Biochemist: A phenylalanine, the only one in the target, sits on a helix at this site. The target is a DUF1659 domain-containing protein from Clostridium gasigenes: MAVNSVLVDSAVVVKYKVGVDTKGNDIIKSQRANDLNLLATEETLMDLGDIIGGFISYPISQVTNETVTLLSR

The binder is a nanobody, numbered sequentially and not by an antibody scheme, and it starts as: EVQLVESGGGVVQPGGSLRLSCAASGSTSPPPQMYWYRQAAGIERELIATILITGKPEYVDSVKGRFTISRDNSENTMYLQMNSLRAEDTGLYYCAALGFDGDPLKTYWGQGTLVTVSS

Predicted structure:
């Protein structure tokens, strides 16, 4: 029985280091943009991540694209 | 807080053109991303075009080649040039923008401007 999948949500998350905790672990914060264009290319999503990073006072450690896919039979 | 006001809607014949504007205010910098949506009667609102602060556009297939999204960051205004209009383009056109006002970033909406394509 086949399973169908449909992309239903997309977001970009920009992560950046703001410091180190008392145990020596990095303190990572993020900035998220939800409800993105589902047809956006990875290049456009990366460009958006870089743009968001320009508003942040800290160097960016990574940009990720988070998606939600609806599964059905 | 970003506030958006659309203008430029009206009545036009098939094959005609309209230019919509969206003025953004209430922010010290232009939004990272702006959008045009439309909603026809009895249909869910649909995204039709997006534009990054860099000017990079993306379009849905139904408007490619007919519509052009643009923005002027110095005037904090976005535009939608609509050419070769068809009856199915009739609807309420909304401006939206991604505002840097929290985590997650907030999406701000205008009130809409009505476009009617009829003879």
């Amino acid at each position: 029985m086949a399973v169908n999948s449909v992309l239903v949500d997309s977001a970009v998350v920009v992560k950046y280091k703001v410091g180190v905790d008392t145990k020596g672990n990095d303190i990572i914060k993020s900035q998220r943009a939800n409800d993105l264009n589902l047809l956006a290319t990875e290049e456009t999503l990366m460009d958006l991540g870089d743009i968001i990073g320009g508003f942040i006072s800290y160097p960016i450690s990574q940009v990720t694209n988070e998606t939600v896919t609806l599964l059905s039979r | 807080e970003v506030q958006l006001v659309e203008s430029g809607g009206g009545v036009v014949q098939p094959g005609g053109s309209l230019r919509l504007s969206c003025a953004a205010s209430g922010s010290t910098s232009p939004p990272p991303q702006m959008y045009w949506y439309r909603q026809a009667a009895g249909i869910e609102r649909e995204l039709i075009a997006t534009i990054l602060i860099t000017g990079k556009p993306e379009y849905v297939d139904s408007v490619k080649g007919r519509f052009t999204i643009s923005r002027d960051n110095s005037e904090n205004t976005m535009y939608l040039q609509m050419n070769s209009l068809r009856a199915e383009d009739t609807g309420l056109y909304y401006c939206a923008a991604l505002g840097f006002d929290g985590d997650p970033l907030k999406t701000y909406w205008g009130q809409g401007t009505l476009v009617t394509v009829s003879s």

How do the two meet?

Structural biologist: Every structure and every effect on binding here is computed, not measured. The binder's CDR3 lies along the target strand from Gln31 to Asn34. CDR1 and CDR2 face a helix bearing Leu48, Ile51 and that phenylalanine, Phe55, while CDR2 and the framework reach the loop between strand and helix.

Biochemist: What does p.Leu98Tyr do in the binder's CDR3?

Structural biologist: It comes out behind the starting design in the prediction. Leu98 rests against target Ala33, and with tyrosine there is no reliable placement of the binder. A larger ring with a polar tip may fit poorly against the strand.

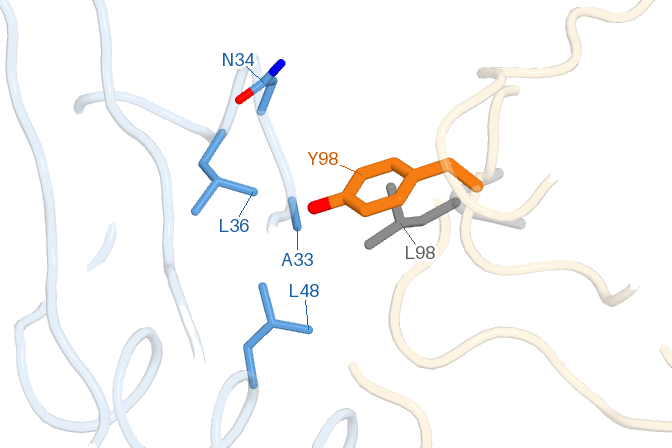
The p.Leu98Tyr variant is overlaid on the earlier pose, with the old side chain gray, the new one orange, and target Ala33, Asn34, Leu36 and Leu48 blue. Only one of the repeated predictions is pictured each time, with dashes for its possible hydrogen bonds; some don't hold up in repeat predictions, and the text doesn't count them.

Biochemist: What about p.Thr50Ile in CDR2 with p.Leu105Glu in CDR3?

Structural biologist: Predicted binding is greatly reduced. Binder Thr50 originally contacts target Asn37, while Leu105 lies against target Gln31, Ala33 and Ile52 and shares a backbone hydrogen bond with Arg32. The variant has no dependable pose. A charge in that largely nonpolar spot is a plausible cause, but this pair cannot separate the mutations.

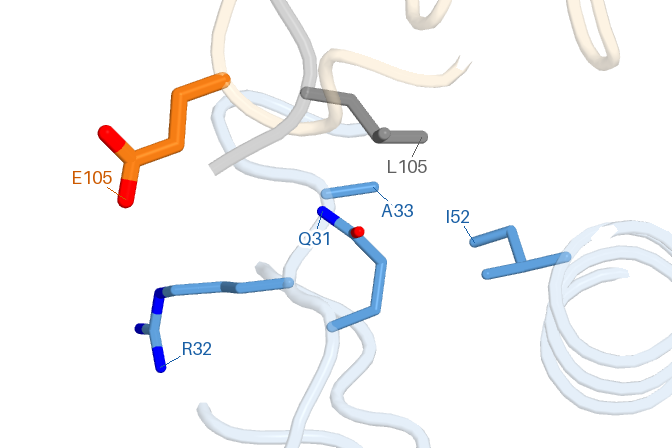
Here p.Leu105Glu is laid onto the earlier pose beside target Gln31, Arg32, Ala33 and Ile52.

Biochemist: And p.Tyr35Pro, in CDR1?

Structural biologist: It underperforms badly in silico. Binder Tyr35 only grazes target Leu36, which hardly explains why no convincing complex emerges. Proline removes a backbone hydrogen bond donor and restricts the chain, so it may disturb the nanobody's own strand.

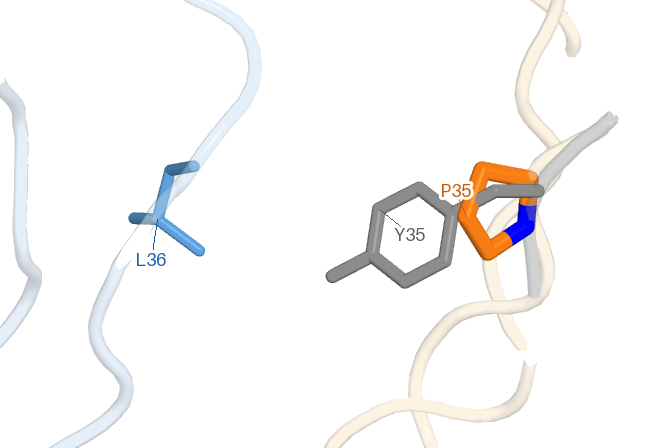
Target Leu36 appears with p.Tyr35Pro, superimposed on the earlier pose.

Biochemist: How do p.Leu52Thr and p.Glu58Ile fare together in CDR2?

Structural biologist: They are far inferior by the score. Binder Leu52 covers target Leu48 and Ile51, and Glu58 hydrogen bonds to target Asn37, Thr44 and the Thr41 backbone. The variant cannot be placed with confidence. It gives up both nonpolar surface and a hydrogen bonding group, and either loss could matter.

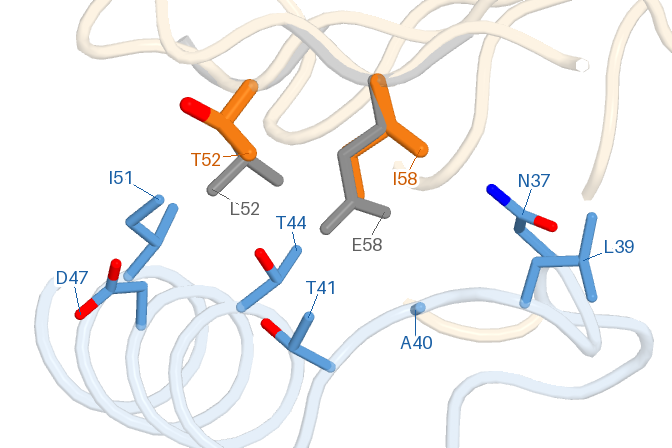
Overlaid on the earlier pose, p.Leu52Thr and p.Glu58Ile are shown with target residues including Asn37, Thr41, Thr44 and Ile51.

Biochemist: What happens with p.Gln33Lys in CDR1 and p.Pro104Glu in CDR3?

Structural biologist: The pair falls far behind in the prediction. Binder Gln33 originally meets target Leu48, and Pro104 lies against target Arg32 and Asn34. Lysine may be unwelcome beside a leucine, but without a trustworthy pose the cause stays open.

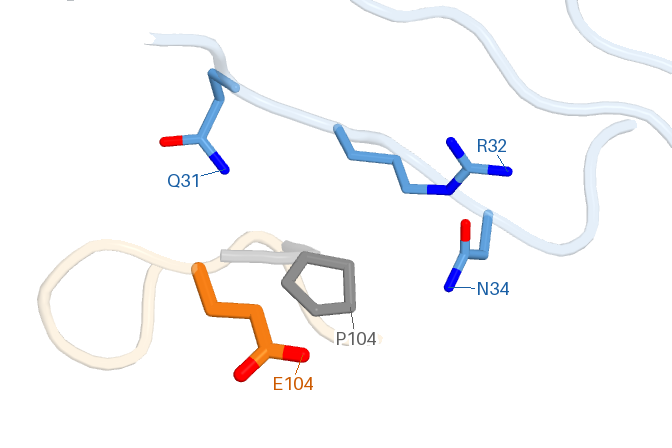
The earlier pose frames p.Pro104Glu with target Gln31, Arg32 and Asn34.

Biochemist: And p.Pro32Leu in CDR1 with p.Pro104Gln?

Structural biologist: Predicted binding is improved, making this the best design so far, and both mutations carry forward. Binder Pro32 reaches only target Phe55, whereas Leu32 also reaches Ile51 and Ile52. Gln104 gives up the proline's contacts and just brushes target Gln31. The backbones of binder Asp103 and Leu105 now hydrogen bond to Gln31 in place of Gly102, while binder Thr54 loses its packing against Ile51 and Glu58 its bond to Asn37. Fuller coverage of the hydrophobic helix is an attractive explanation, though neither mutation is tested alone.

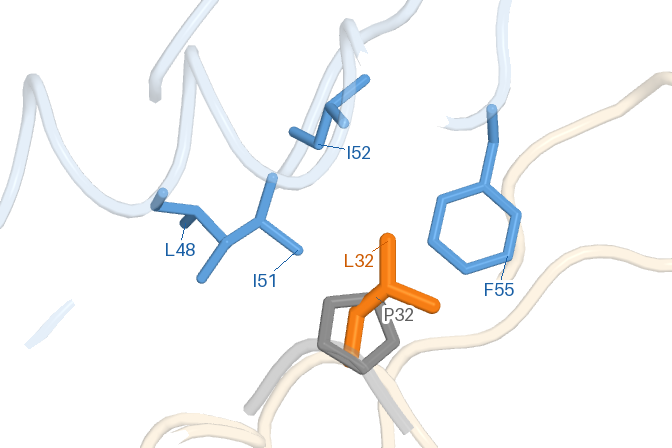
The mutation p.Pro32Leu is shown with target Leu48, Ile51, Ile52 and Phe55.

Biochemist: On that background, what does p.Leu105Asp do?

Structural biologist: It sharply reduces predicted binding. Besides its backbone bond, binder Leu105 nestles against target Ala33 and Ile52, and aspartate leaves the pose uncertain. A short, charged side chain would probably shed water there with little in return.

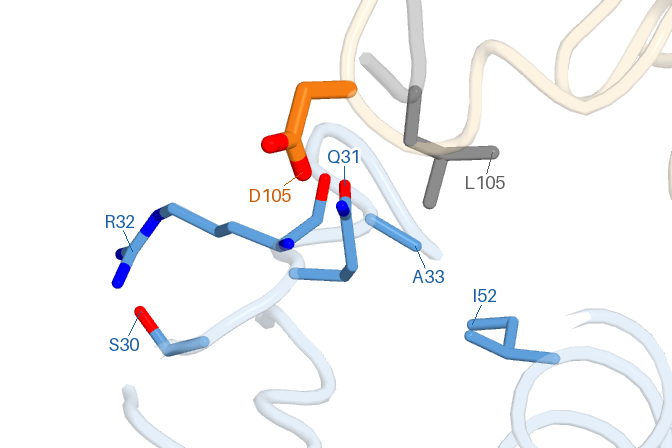
Target Gln31, Ala33 and Ile52 are among the residues around p.Leu105Asp, placed on the earlier pose.

Biochemist: What about p.Tyr59Ile in CDR2?

Structural biologist: Predicted binding is essentially unchanged, so tyrosine stays. Binder Tyr59 only skims target Leu39, and isoleucine makes no consistent contact, so there seems little to lose.

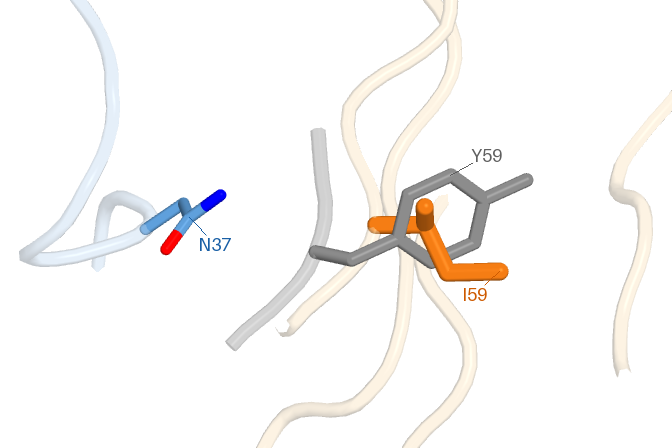
This view shows p.Tyr59Ile and target Asn37.

Biochemist: And p.Lys56Thr in the same loop?

Structural biologist: It comes out about level in the prediction and is not kept. Binder Lys56 has a hydrogen bond to target Thr44 and a salt bridge with Asp47, while threonine scarcely reaches Thr44. Those polar links may be worth little because water competes for them.

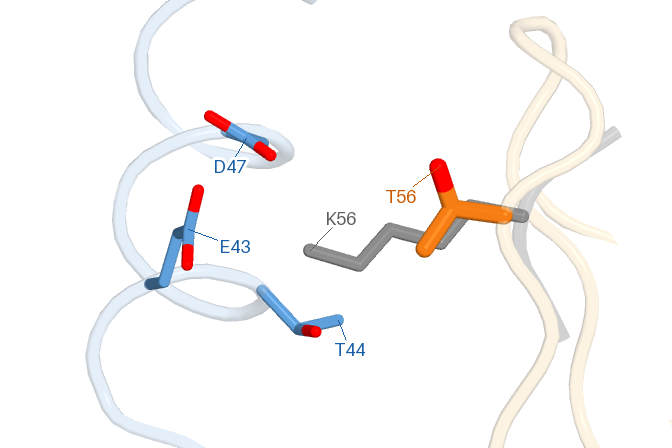
Target Glu43, Thr44 and Asp47 accompany p.Lys56Thr.

Biochemist: What does p.Gln33Leu do?

Structural biologist: It outperforms the best design so far by a wide margin in silico and takes its place. Curiously, binder Gln33 sits against target Leu48, whereas Leu33 only lightly touches Leu36 and Leu48. The gains lie elsewhere: binder Tyr35 hydrogen bonds to the target's Asn34 backbone and leans on Asp35, and framework Tyr37 hydrogen bonds to Asp35. Meanwhile binder Leu47, Leu52 and Glu58 lose their packing against target Asn37, Ile51 and Ala40, respectively. I infer that removing a polar amide from between nonpolar surfaces lets the binder settle differently.

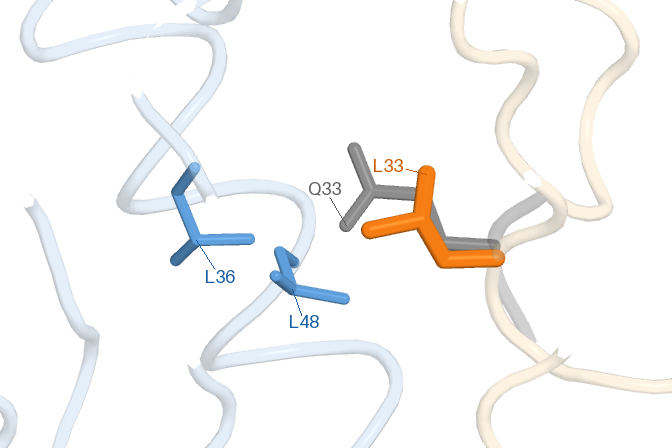
The mutation p.Gln33Leu appears beside target Leu36 and Leu48.

Biochemist: With Leu33 in place, how does p.Tyr59Ala fare?

Structural biologist: It roughly ties by the score and is not adopted. Either side chain makes only glancing contact with target Leu38. Binder Val60 gains contact with Leu38 and Asp103 a salt bridge with target Lys29, while Glu58 leaves Leu39, with no evident net effect.

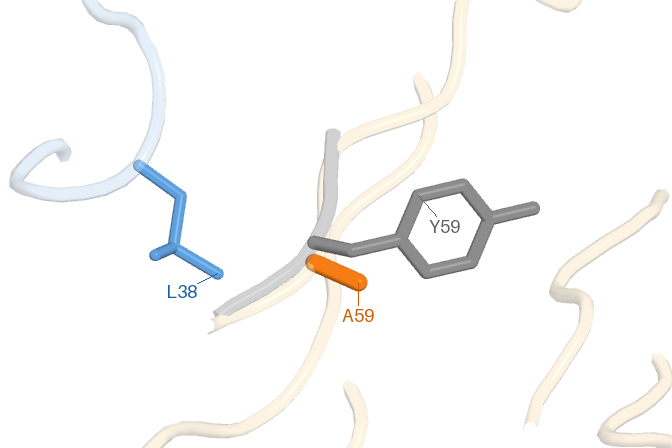
Target Leu38 is drawn with p.Tyr59Ala.

Biochemist: What about p.Pro31Phe in CDR1 with p.Gln104Glu?

Structural biologist: Predicted binding hardly moves, and neither is retained. Binder position 31 has no lasting target contact with either residue, and position 104 just brushes target Gln31 either way. Glutamate's acceptability here hints that Lys33 is the trouble in the earlier pair, although the background differs.

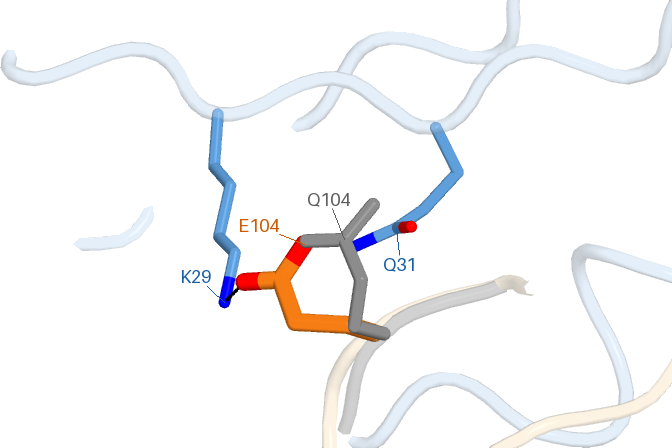
Here p.Gln104Glu is seen with target Lys29 and Gln31.

Biochemist: And p.Leu52Tyr?

Structural biologist: That comes out far behind in the prediction. Binder Leu52 contacts target Leu48, and tyrosine adds Thr44, with further packing gained nearby. However, binder Tyr35 and Tyr37 lose their hold on target Asp35, and Leu47 loses Leu38. The larger ring may shift the binder away from that loop, so added contact in one place can be costly in another.

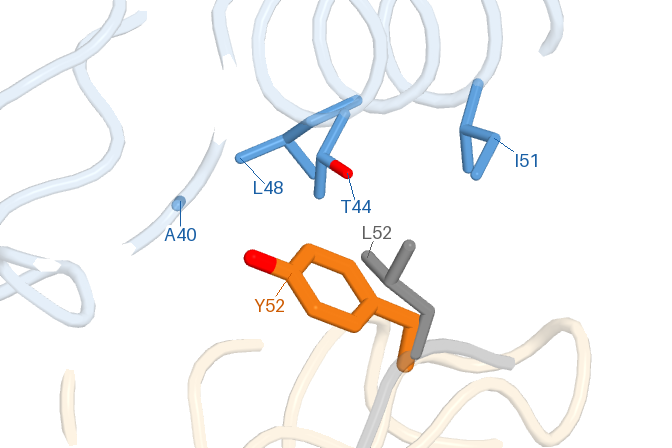
The mutation p.Leu52Tyr is drawn among target Ala40, Thr44, Leu48 and Ile51.

Biochemist: How does p.Leu33Val compare?

Structural biologist: It performs about equally in silico, so leucine remains. Valine sits more fully against target Leu48 than leucine does, and binder Leu52 trades Leu48 for target Leu39. Either modest aliphatic side chain seems to serve.

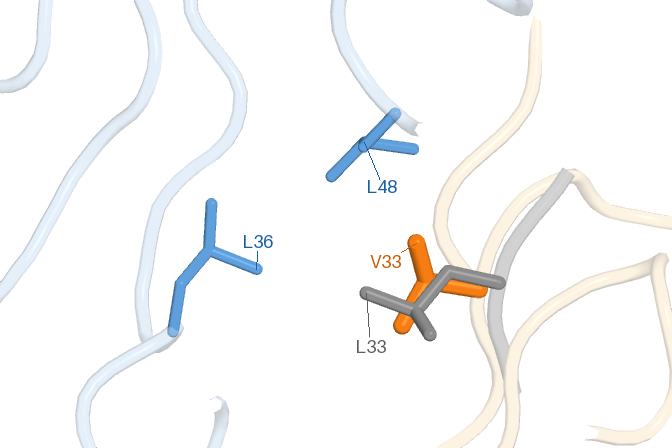
Target Leu36 and Leu48 are shown with p.Leu33Val.

Biochemist: What follows from p.Glu58Trp with p.Phe100Ile in CDR3?

Structural biologist: A large drop in predicted binding. Binder Glu58 by now lies against target Leu38 and Leu39, and Phe100 spans target Gln31 and Phe55. No reliable arrangement emerges for the variant. Tryptophan might crowd the loop, or isoleucine might fail to replace the aromatic contact.

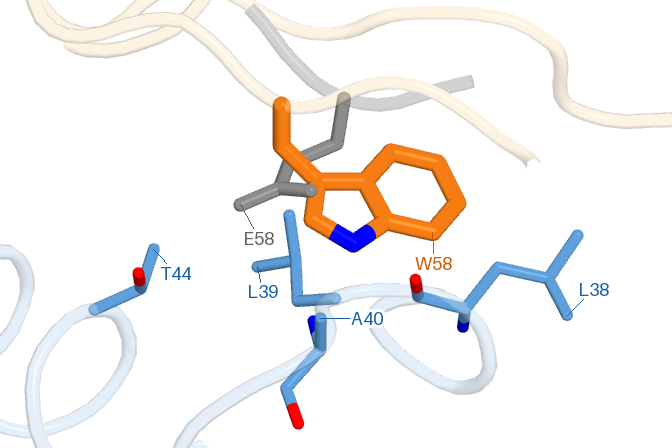
This close-up shows p.Glu58Trp with target Leu38, Leu39, Ala40 and Thr44.

Biochemist: And p.Leu105Glu by itself?

Structural biologist: It is far inferior by the score. Leucine's fit against target Gln31, Ala33 and Ile52 gives way to an uncertain pose. Glutamate's extra length over aspartate offers no rescue, which suggests that this spot disfavors a carboxylate in place of a hydrophobic group.

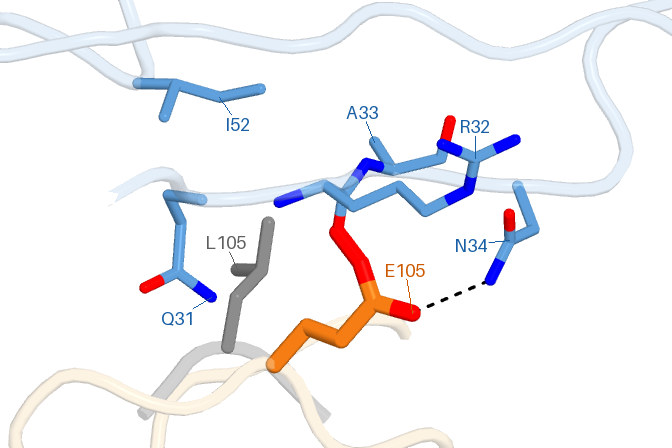
The mutation p.Leu105Glu appears with target Gln31 through Asn34 and Ile52.

Biochemist: What about p.Leu32Met with p.Leu33Tyr?

Structural biologist: Together they underperform heavily in silico. Binder Met32 keeps leucine's contacts with target Ile51, Ile52 and Phe55. Tyr33 presses against target Leu48 and hydrogen bonds to Asn37, but the bonds from binder Tyr35 and Tyr37 to target Asn34 and Asp35 disappear. I suspect the bulk at position 33, though methionine cannot be cleared.

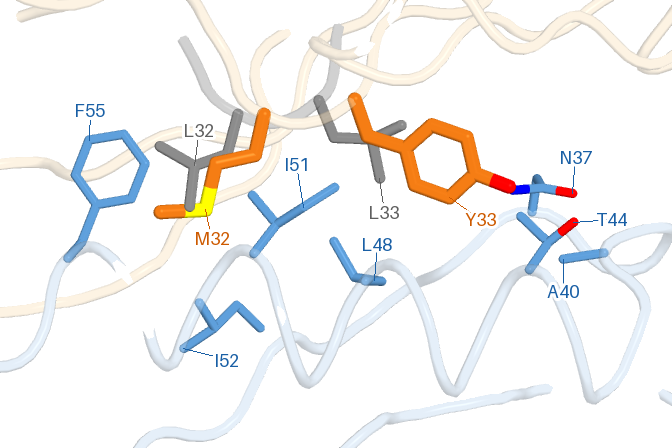
Both p.Leu32Met and p.Leu33Tyr are shown with target residues including Asn37, Leu48, Ile51, Ile52 and Phe55.

Biochemist: And p.Leu32Arg with p.Thr54Val in CDR2?

Structural biologist: Predicted binding is reduced. Binder Arg32 keeps target Ile51 but loses Ile52 and Phe55, while Val54 makes firmer contact with Ile51 than threonine does. Other gains, including a salt bridge from binder Asp103 to target Lys29, do not make up the difference. Poorer coverage of the helix is the likely cost, though the mutations are not separated.

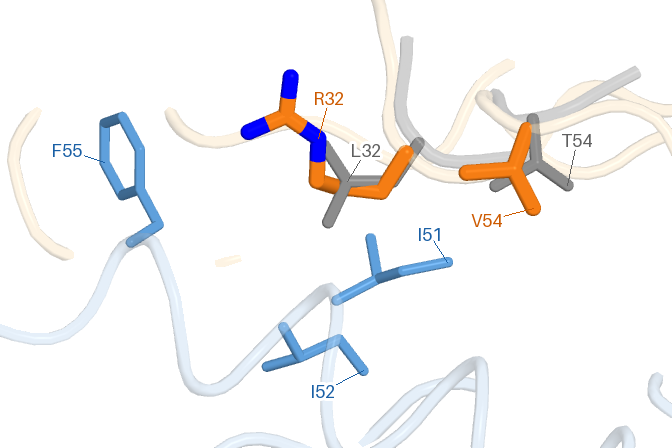
Target Ile51, Ile52 and Phe55 appear with p.Leu32Arg and p.Thr54Val.

Biochemist: What does p.Glu58Asp do?

Structural biologist: It comes out ahead in the prediction and is kept. Binder Glu58 contacts target Leu38 and Leu39, whereas Asp58 contacts only Leu38. Binder Thr50 now meets Leu39, and framework Val60 meets Leu38. The charge is the same, so the shorter side chain may simply let its neighbors approach the loop.

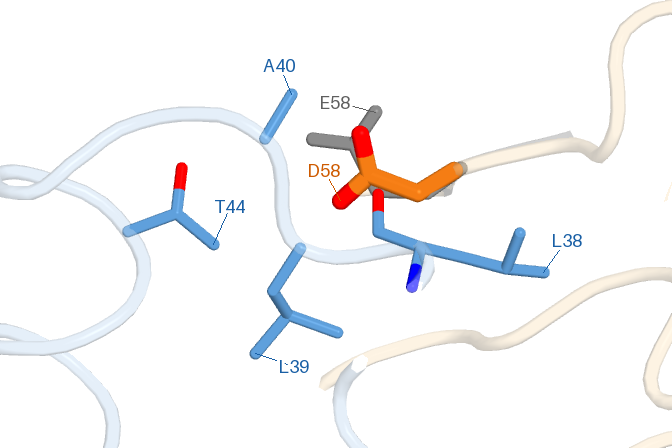
The mutation p.Glu58Asp is shown with target Leu38, Leu39, Ala40 and Thr44.

Biochemist: Which design is best overall?

Structural biologist: The one carrying p.Pro32Leu, p.Gln33Leu, p.Glu58Asp and p.Pro104Gln. It is far superior to the start by the score, and its interface is confidently predicted. Its sequence is: EVQLVESGGGVVQPGGSLRLSCAASGSTSPPLLMYWYRQAAGIERELIATILITGKPDYVDSVKGRFTISRDNSENTMYLQMNSLRAEDTGLYYCAALGFDGDQLKTYWGQGTLVTVSS

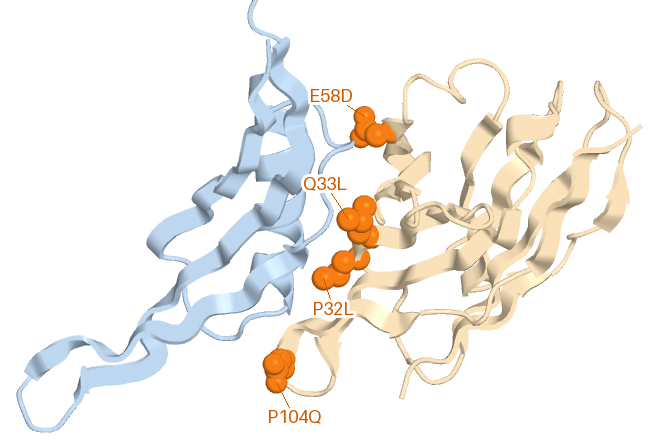
The whole final complex has the target in pale blue, the binder in pale orange, and side chains that differ from the start as orange spheres.

Biochemist: So what does this target want from a binder?

Structural biologist: The predictions favor hydrophobic cover for its helix and the adjoining strand. Binder Leu32 and Phe100 gather around target Ile52 and Phe55, Leu52 and Ile53 meet target Leu48 and Ile51, and Leu98 and Leu105 cover target Ala33. They also favor a modest aliphatic residue, leucine or valine, at binder position 33, with Tyr35 and Tyr37 hydrogen bonding to target Asn34 and Asp35. A short aspartate at binder position 58 suits the loop at target Leu38 and Leu39, alongside binder Leu47, Thr50 and Val60.

Binder positions 31, 56, 59 and 104 appear more forgiving. The predictions argue against acidic residues at 105, tyrosine at 52 or 98, and proline at 35. On the less certain evidence of paired mutations, they also discourage positive charge at 32 or 33 and large rings at 33 or 58.